Designing a minibinder for a HIT domain-containing protein from Agaricomycetes

Target sequence: MATTHDDQCVFCLIIQGTIPSFKLFETEHSLAFLDINPISEGHTQVIPKCKYTHLDSETFRPGLKLISTGLDHAKTLGDLPDEYLRDIGPVLKKVALSTGIEAYNIVQNNGEIAFQHVGHVHFHVLPKPSEEEGLILTIGQNWPQKNVGKEELAATLAKMKERL

Starting binder: MSERKRREKELLKNVARAVNRYFPREFAENVGSIFRLLNNPNVSEEALRIVKDYILAVLYDFVGEPGKTDAELRERKRRAEEALERAIREQ

Predicted structure:
């Protein structure tokens, strides 16, 4: 987890070229690169590029660019400007198709309880080449369902509509 | 130590932390020694450069670098490791 003292986000370092990655491709607003701890072949990260404060690194080392980014990037989906989010869908499609794997999941986690381990918006493209590979979900065990009635659903709907 | 050198030292510490979180296996053997050097208030500019070169050499050996063969990257990493070992001894 990054703190103010540890504000260097690894994804920001990758975006700026401070550290290398297995880059698949890049758009004006997005970067796609392979996950180095894949759950299946072709597991890819798709991340938005966000506004960054540039830090000239010539006094540190010629050609090295270091970017202080803790305050200038989107941590969760709600922080991401719509302009950047509009680019993500087409990129996810292109990445998913490039794997050659017919079945796949796309996952974007927001918050530590929802398994976000890097404080930068990122979408996983998770190829599912077989039942034993990729993301494994078991209804009941790690996808428990709630038993709710129509009154509870209507109340939930009304509450959510008020927040729109 | 100049203000510029101090800023760069702190940025290098932050880079080392971020890299260690994302590439823990690649840096496991030397991570403790790296932070000992970076936390030394009398660390030389040369030692800082050696740590930077080591971090980048390890990462590019793992990821690959356009225009470089695997053998070239492995040799650069080997030299960077030797330099780091010397910097640790001279601490």
């Amino acid at each position: 987890m990054a703190t103010t003292h540890d504000d260097q986000c690894v994804f920001c370092l990758i975006i700026q070229g401070t550290i290398p990655s297995f880059k698949l491709f890049e758009t004006e607003h997005s970067l796609a690169f392979l996950d180095i701890n894949p759950i299946s072949e072709g597991h890819t990260q798709v991340i938005p590029k966000c506004k960054y404060t540039h830090l000239d690194s010539e006094t540190f080392r010629p050609g090295l660019k270091l970017i202080s980014t803790g305050l200038d990037h989107a941590k969760t989906l709600g922080d991401l400007p719509d302009e950047y989010l509009r680019d993500i869908g087409p990129v996810l499609k292109k990445v998913a198709l490039s794997t050659g794997i017919e079945a796949y999941n796309i996952v974007q986690n927001n918050g530590e309880i929802a398994f976000q381990h890097v404080g930068h918006v990122h979408f996983h493209v998770l190829p599912k080449p077989s039942e034993e590979e990729g993301l494994i979900l078991t209804i009941g065990q790690n996808w428990p369902q709630k038993n709710v009635g129509k009154e509870e659903l209507a109340a939930t709907l009304a509450k959510m509509k008020e927040r729109l | 130590m100049s203000e510029r050198k101090r800023r760069e030292k702190e940025l290098l510490k932050n880079v080392a932390r971020a890299v260690n979180r994302y590439f823990p296996r690649e840096f496991a053997e030397n991570v403790g020694s790296i932070f000992r050097l970076l936390n030394n208030p009398n660390v030389s500019e040369e030692a800082l450069r050696i740590v930077k070169d080591y971090i980048l050499a390890v990462l590019y050996d793992f990821v690959g670098e356009p225009g470089k063969t695997d053998a070239e990257l492995r040799e650069r990493k080997r030299r960077a490791e030797e330099a780091l070992e010397r910097a640790i001894r001279e601490q």

All structures and binding effects here come from computation, not measurement.

Problem. What happens when the binder's first helix takes two changes, glutamate 8 to tyrosine and arginine 17 to histidine?

Solution. Predicted affinity rises, and this mutant becomes the working design. The contacts do not explain why. Tyr8 gives up the glutamate's packing against target Thr59, His17 drops a faint contact with target Asp6, and binder Leu12 leaves target Phe60.

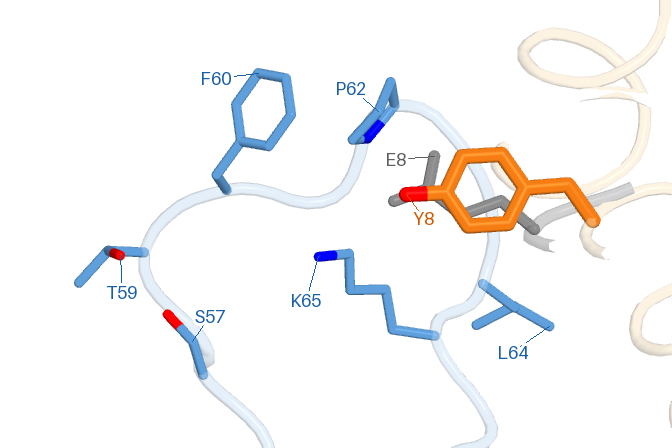
Glutamate 8 to tyrosine near target Thr59 and Phe60, with the old side chain gray, the new one orange and target residues blue. Only one of the repeated predictions is pictured each time, with dashes for its possible hydrogen bonds; the discussion ignores those that don't recur across predictions.

Problem. How does the binder respond to alanine 18 to proline in the first helix, with arginine 49 to glycine and tyrosine 60 to phenylalanine in the third?

Solution. The modelled interaction gets weaker. Pro18 loses alanine's contact with target Val10, while binder Phe60 stays against target Pro20 and position 49 remains unengaged. The binder shifts, gaining a salt bridge from its Arg7 to target Asp7 but losing packing at target Ile36. Proline and glycine both tend to destabilize helices, which may contribute.

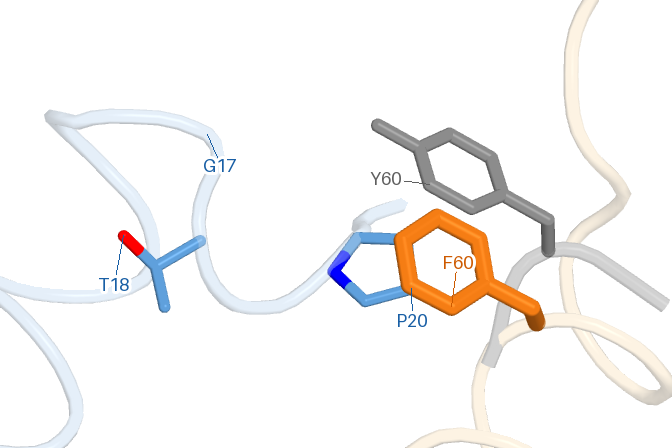
Tyrosine 60 to phenylalanine, with target Thr18 and Pro20.

Problem. What follows from alanine 18 to valine, together with lysine 52 to arginine and leucine 56 to valine in the third helix?

Solution. Predicted affinity falls sharply, and no reliable binding arrangement emerges. Ala18 had rested against target Val10, Leu56 had grazed target Thr18, and Lys52 had no stable partner. Two valines, branched close to the backbone, may suit these helices poorly.

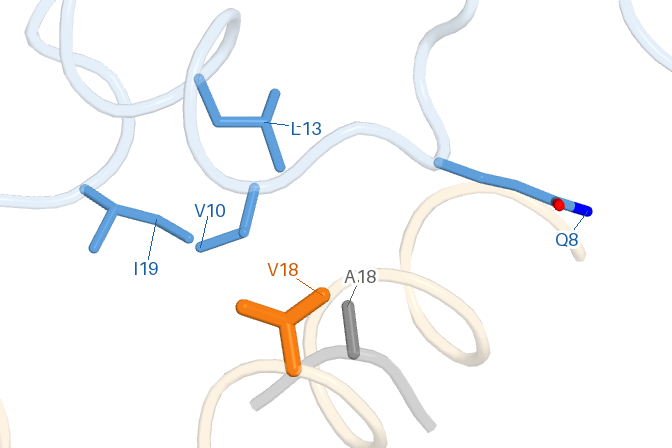
Alanine 18 to valine, with target Gln8, Val10 and Leu13.

Problem. What do arginine 7 to glutamate and leucine 12 to tyrosine do in the first helix?

Solution. The pair is predicted to diminish binding. Position 7 has no lasting contact either way. Tyr12 reaches target Phe60 and hydrogen bonds to the backbone of target Thr59, where leucine was unengaged. New contacts evidently do not guarantee a better design.

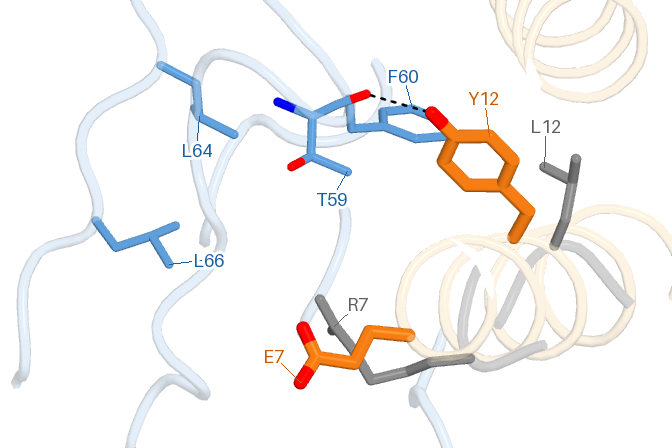
Leucine 12 to tyrosine and arginine 7 to glutamate, with target Thr59 and Phe60.

Problem. How does alanine 18 to valine fare alongside leucine 59 to phenylalanine and phenylalanine 62 to valine in the third helix?

Solution. This mutant is far inferior by the score and cannot be placed reliably on the target. Besides Ala18's contact with target Val10, it alters Leu59, which lay against target Ile19 and Pro20, and Phe62, which covered target Phe22 and Ile36. All remain hydrophobic, so shape may be at fault.

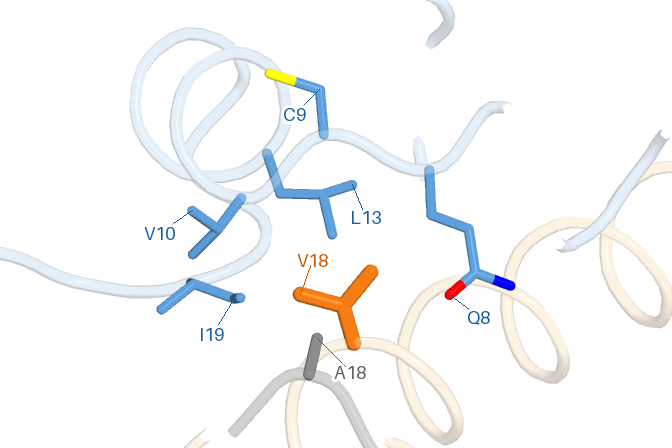
Alanine 18 to valine, with target Cys9, Val10 and Ile19.

Problem. What does leucine 12 to phenylalanine do alone?

Solution. Predicted affinity falls. The ring adds packing against target Phe60, but binder Arg25 loses its hydrogen bond to target Asn37. The gain at one site may not repay the loss at the other.

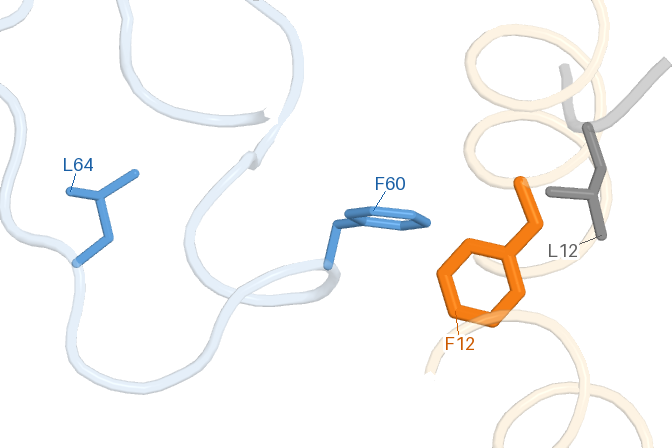
Leucine 12 to phenylalanine, with target Phe60 and Leu64.

Problem. What comes of valine 15 to glutamate in the first helix and arginine 25 to glutamine in the following loop?

Solution. The modelled interaction gets much weaker, leaving the binder's placement uncertain. Val15 had no consistent contact, but glutamate would bring charge near hydrophobic target residues. The shorter glutamine may also miss Arg25's hydrogen bond to target Asn37.

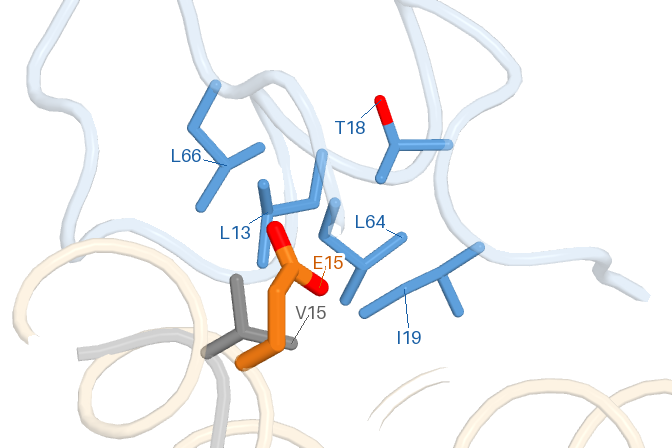
Valine 15 to glutamate, overlaid on the working design's pose, with target Leu13, Ile19 and Leu64.

Problem. What if leucine 12 to phenylalanine comes with arginine 49 to phenylalanine and leucine 59 to asparagine?

Solution. The combination is predicted to be highly deleterious, and it yields no dependable complex. Of the three original residues, only Leu59 held the target, at Ile19 and Pro20. Polar asparagine is a plausible mismatch for that greasy surface, though its effect is not isolated.

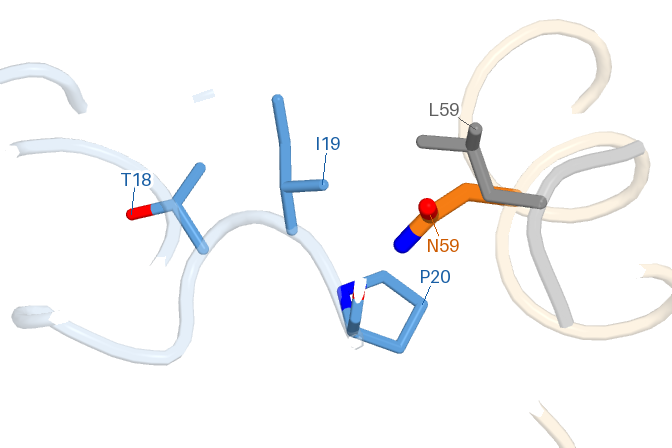
Leucine 59 to asparagine, overlaid on the working design's pose, with target Ile19 and Pro20.

Problem. And what if leucine 12 to phenylalanine joins leucine 11 to isoleucine and, in the loop, proline 24 to arginine?

Solution. Together they are predicted to boost binding, and all three enter the working design. The binder repositions, and its Ala18 leaves target Val10. Ile11 trades a slight touch on target Asp7 for packing against target Asp56 and Thr59, while Phe12 meets target Thr59 and Phe60. Position 24 stays unengaged. Since Phe12 alone was unfavorable, its value appears to depend on the accompanying changes.

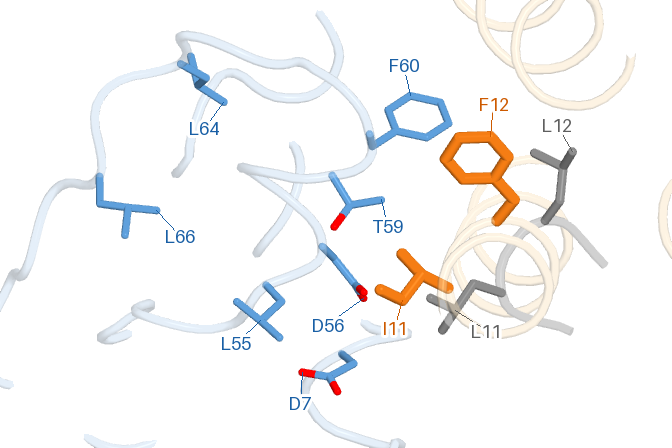
Leucine 11 to isoleucine and leucine 12 to phenylalanine, with target Asp56, Thr59 and Phe60.

Problem. What is the effect of isoleucine 11 to arginine and valine 19 to isoleucine, both in the first helix?

Solution. The pair is predicted to be neutral and is not kept. Arg11 exchanges target Asp56 and Thr59 for target Leu55. The larger binder Ile19 retains target Ile19 and adds target Leu13 and Phe60. A loss and a gain may cancel.

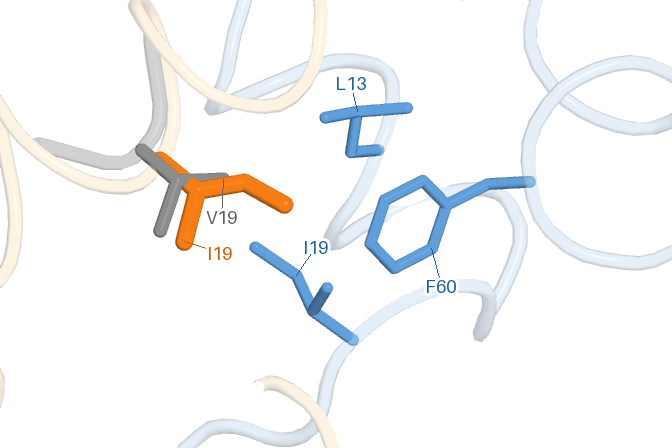
Valine 19 to isoleucine, with target Leu13, Ile19 and Phe60.

Problem. What happens with lysine 52 to alanine?

Solution. Predicted affinity drops steeply. In the working design, Lys52 now lies against target Phe60, which alanine does not reach. The binder shifts, and its Tyr8 and Phe12 find new contacts but let go of target Thr59. Lysine's long hydrocarbon stem probably helps seat the binder.

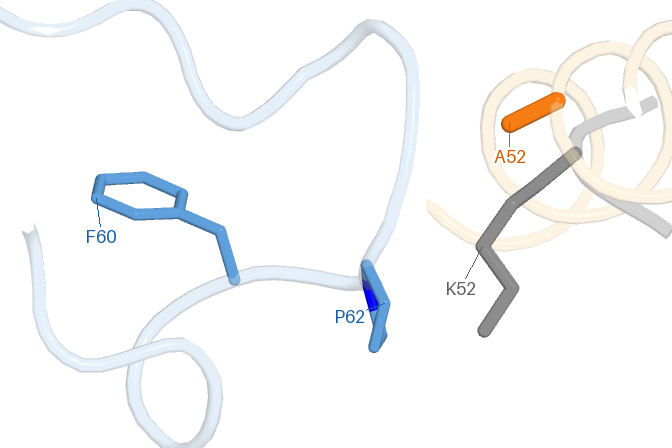
Lysine 52 to alanine, with target Phe60 and Pro62.

Problem. What does reversing a charge in the first helix, glutamate 10 to arginine, do?

Solution. The mutant is superior by the score and becomes the working design. Neither side chain makes a persistent target contact, although binder Ala18 regains target Val10. Removing a negative charge near target Asp7 might help, but the contacts do not establish this.

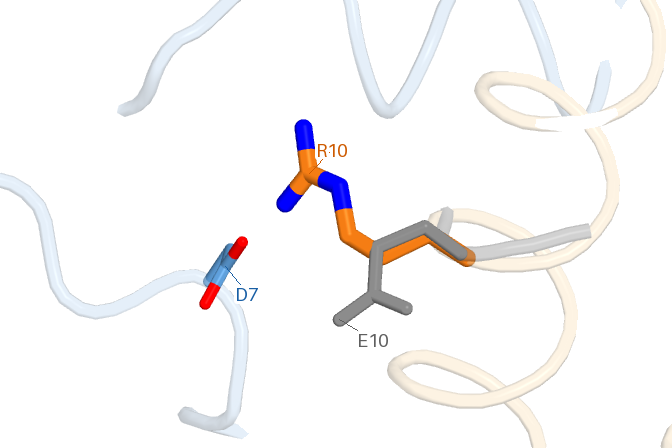
Glutamate 10 to arginine, with target Asp7.

Problem. How does valine 19 to leucine fare?

Solution. It is predicted to diminish binding greatly, with no trustworthy placement on the target. Valine had nestled against target Ile19. Isoleucine, the same size as leucine, was tolerated in an earlier double mutant, so this site may prefer the branching near the backbone that valine and isoleucine share.

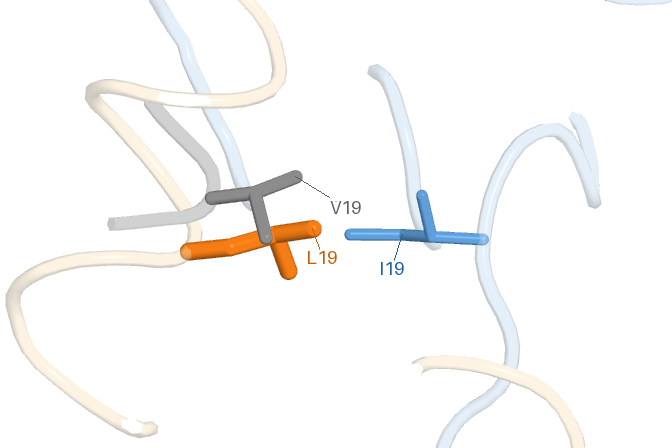
Valine 19 to leucine, overlaid on the working design's pose, with target Ile19.

Problem. What results from arginine 25 to phenylalanine, with isoleucine 55 to lysine and phenylalanine 62 to isoleucine in the third helix?

Solution. The modelled interaction gets far weaker, and the complex is uncertain. Phenylalanine cannot supply Arg25's hydrogen bond to target Asn37, lysine adds charge where Ile55 brushed target Phe60, and Ile62 lacks the ring that covered target Phe22 and Ile36. Any of these could matter.

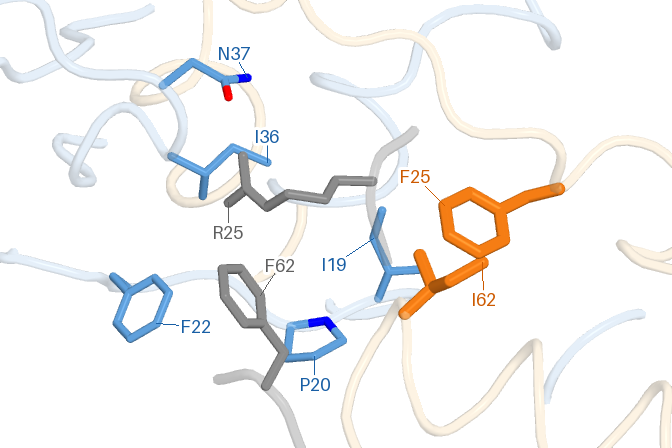
Arginine 25 to phenylalanine and phenylalanine 62 to isoleucine, overlaid on the working design's pose, with target Phe22, Ile36 and Asn37.

Problem. What about arginine 21 to asparagine in the first helix, phenylalanine 23 to tyrosine in the loop, and lysine 52 to leucine?

Solution. Predicted affinity falls a long way. Position 21 remains unengaged, and Tyr23 keeps target Ile36 while adding a hydrogen bond to the backbone of target Pro20. Leu52, however, leaves target Phe60 for target Arg61 and Leu64. The binder shifts, and its Tyr8 and Ile11 lose target Thr59, perhaps outweighing the new contacts.

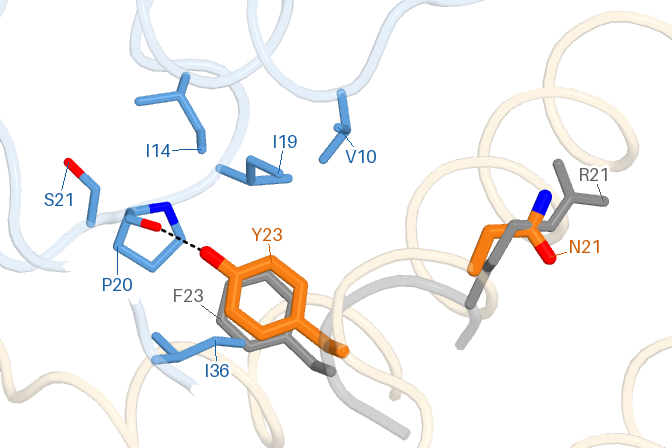
Phenylalanine 23 to tyrosine and arginine 21 to asparagine, with target Pro20 and Ile36.

Problem. What do phenylalanine 23 to leucine and lysine 52 to arginine do together?

Solution. The result is much inferior by the score. Both positions keep their partners, target Ile36 and Phe60 respectively, while binder Tyr22 swaps target Phe11 for target Ile14 and Ile19. These modest differences do not readily explain so large a drop.

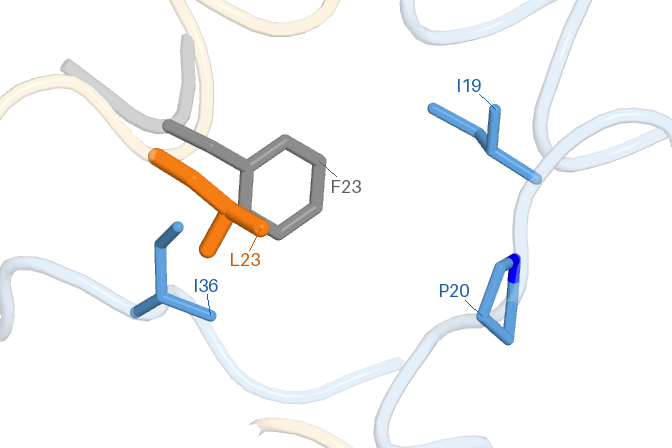
Phenylalanine 23 to leucine, with target Ile19, Pro20 and Ile36.

Problem. How does the binder respond to arginine 10 to lysine?

Solution. The change is predicted to be strongly deleterious. Neither residue holds the target, and the only contact lost is distant, between binder Leu56 and target Arg61. The cause is unclear, but positive charge alone cannot account for arginine's advantage.

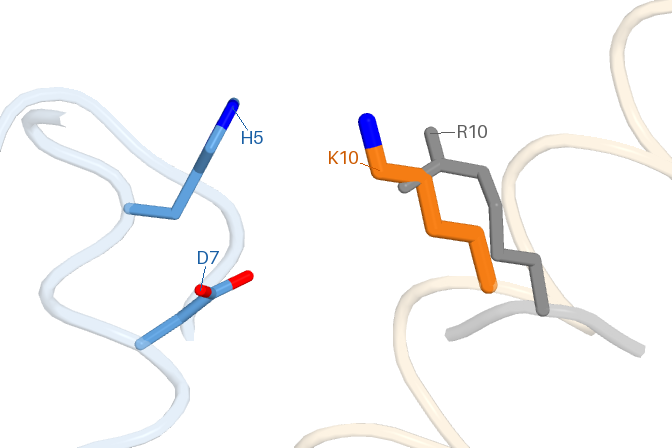
Arginine 10 to lysine, with target His5 and Asp7.

Problem. What happens with tyrosine 60 to asparagine?

Solution. The modelled interaction weakens. Tyrosine packed against target Pro20 and Arg61 and hydrogen bonded to the latter, whereas asparagine only skims both. Binder Leu56 also loses target Arg61. The shorter side chain probably lacks the necessary reach and surface.

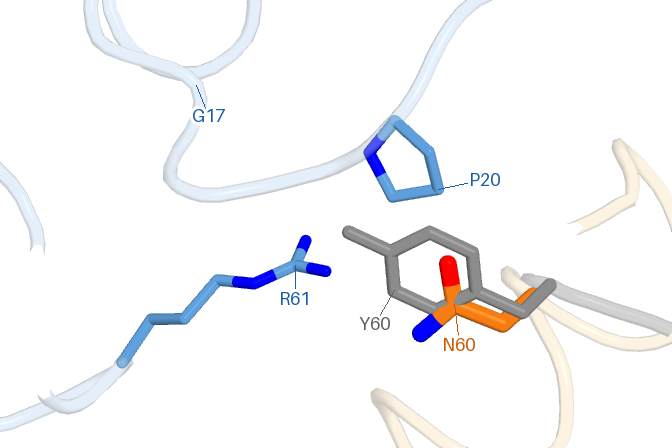
Tyrosine 60 to asparagine, with target Pro20 and Arg61.

The best design is the working design completed by glutamate 10 to arginine, which also carries Tyr8, Ile11, Phe12, His17 and Arg24. It is far superior to the start by the score, and its interface is predicted with confidence.

Final binder: MSERKRRYKRIFKNVAHAVNRYFRREFAENVGSIFRLLNNPNVSEEALRIVKDYILAVLYDFVGEPGKTDAELRERKRRAEEALERAIREQ

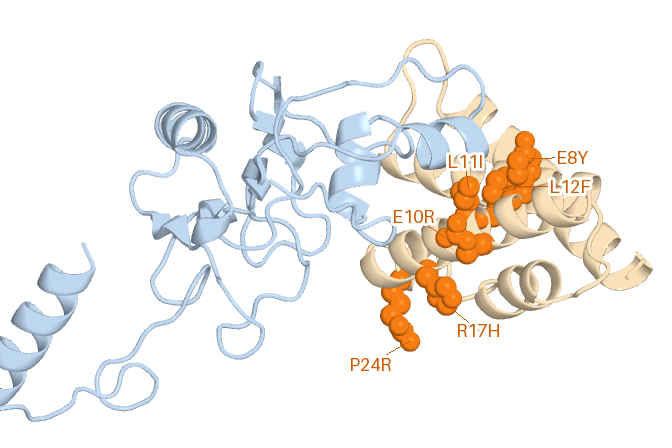
The whole final complex, with the target pale blue, the binder pale orange and side chains that differ from the start as orange spheres.

Against this target, the predictions favor a largely hydrophobic face built from two helices and a loop. In the binder's first helix, Tyr8, Ile11, Phe12 and Val15 cover the patch around target Thr59 and Phe60. Small Ala18 and aromatic Tyr22 meet target Val10, and branched Val19 fits target Ile19. In the loop, Phe23 rests on target Ile36 and Arg25 hydrogen bonds to target Asn37.

In the third helix, the predictions favor long Lys52 and hydrophobic Leu56 against target Phe60, and Tyr60 for both packing and hydrogen bonding at target Arg61. Nonpolar Leu59, Phe62 and Val63 span the target's Ile19 to Phe22 loop, with Phe62 also reaching target Ile36. Arginine is preferred at binder position 10 despite having no steady partner.

The clearest binder changes to avoid, each unfavorable alone in the predictions, are leucine at 19, alanine at 52, lysine at 10 and asparagine at 60. Replacing Ala18, Arg25, Leu59 or Phe62 also looks risky, though these were altered only in combination. Even a conservative swap or an added hydrogen bond needs judging against the whole predicted interface.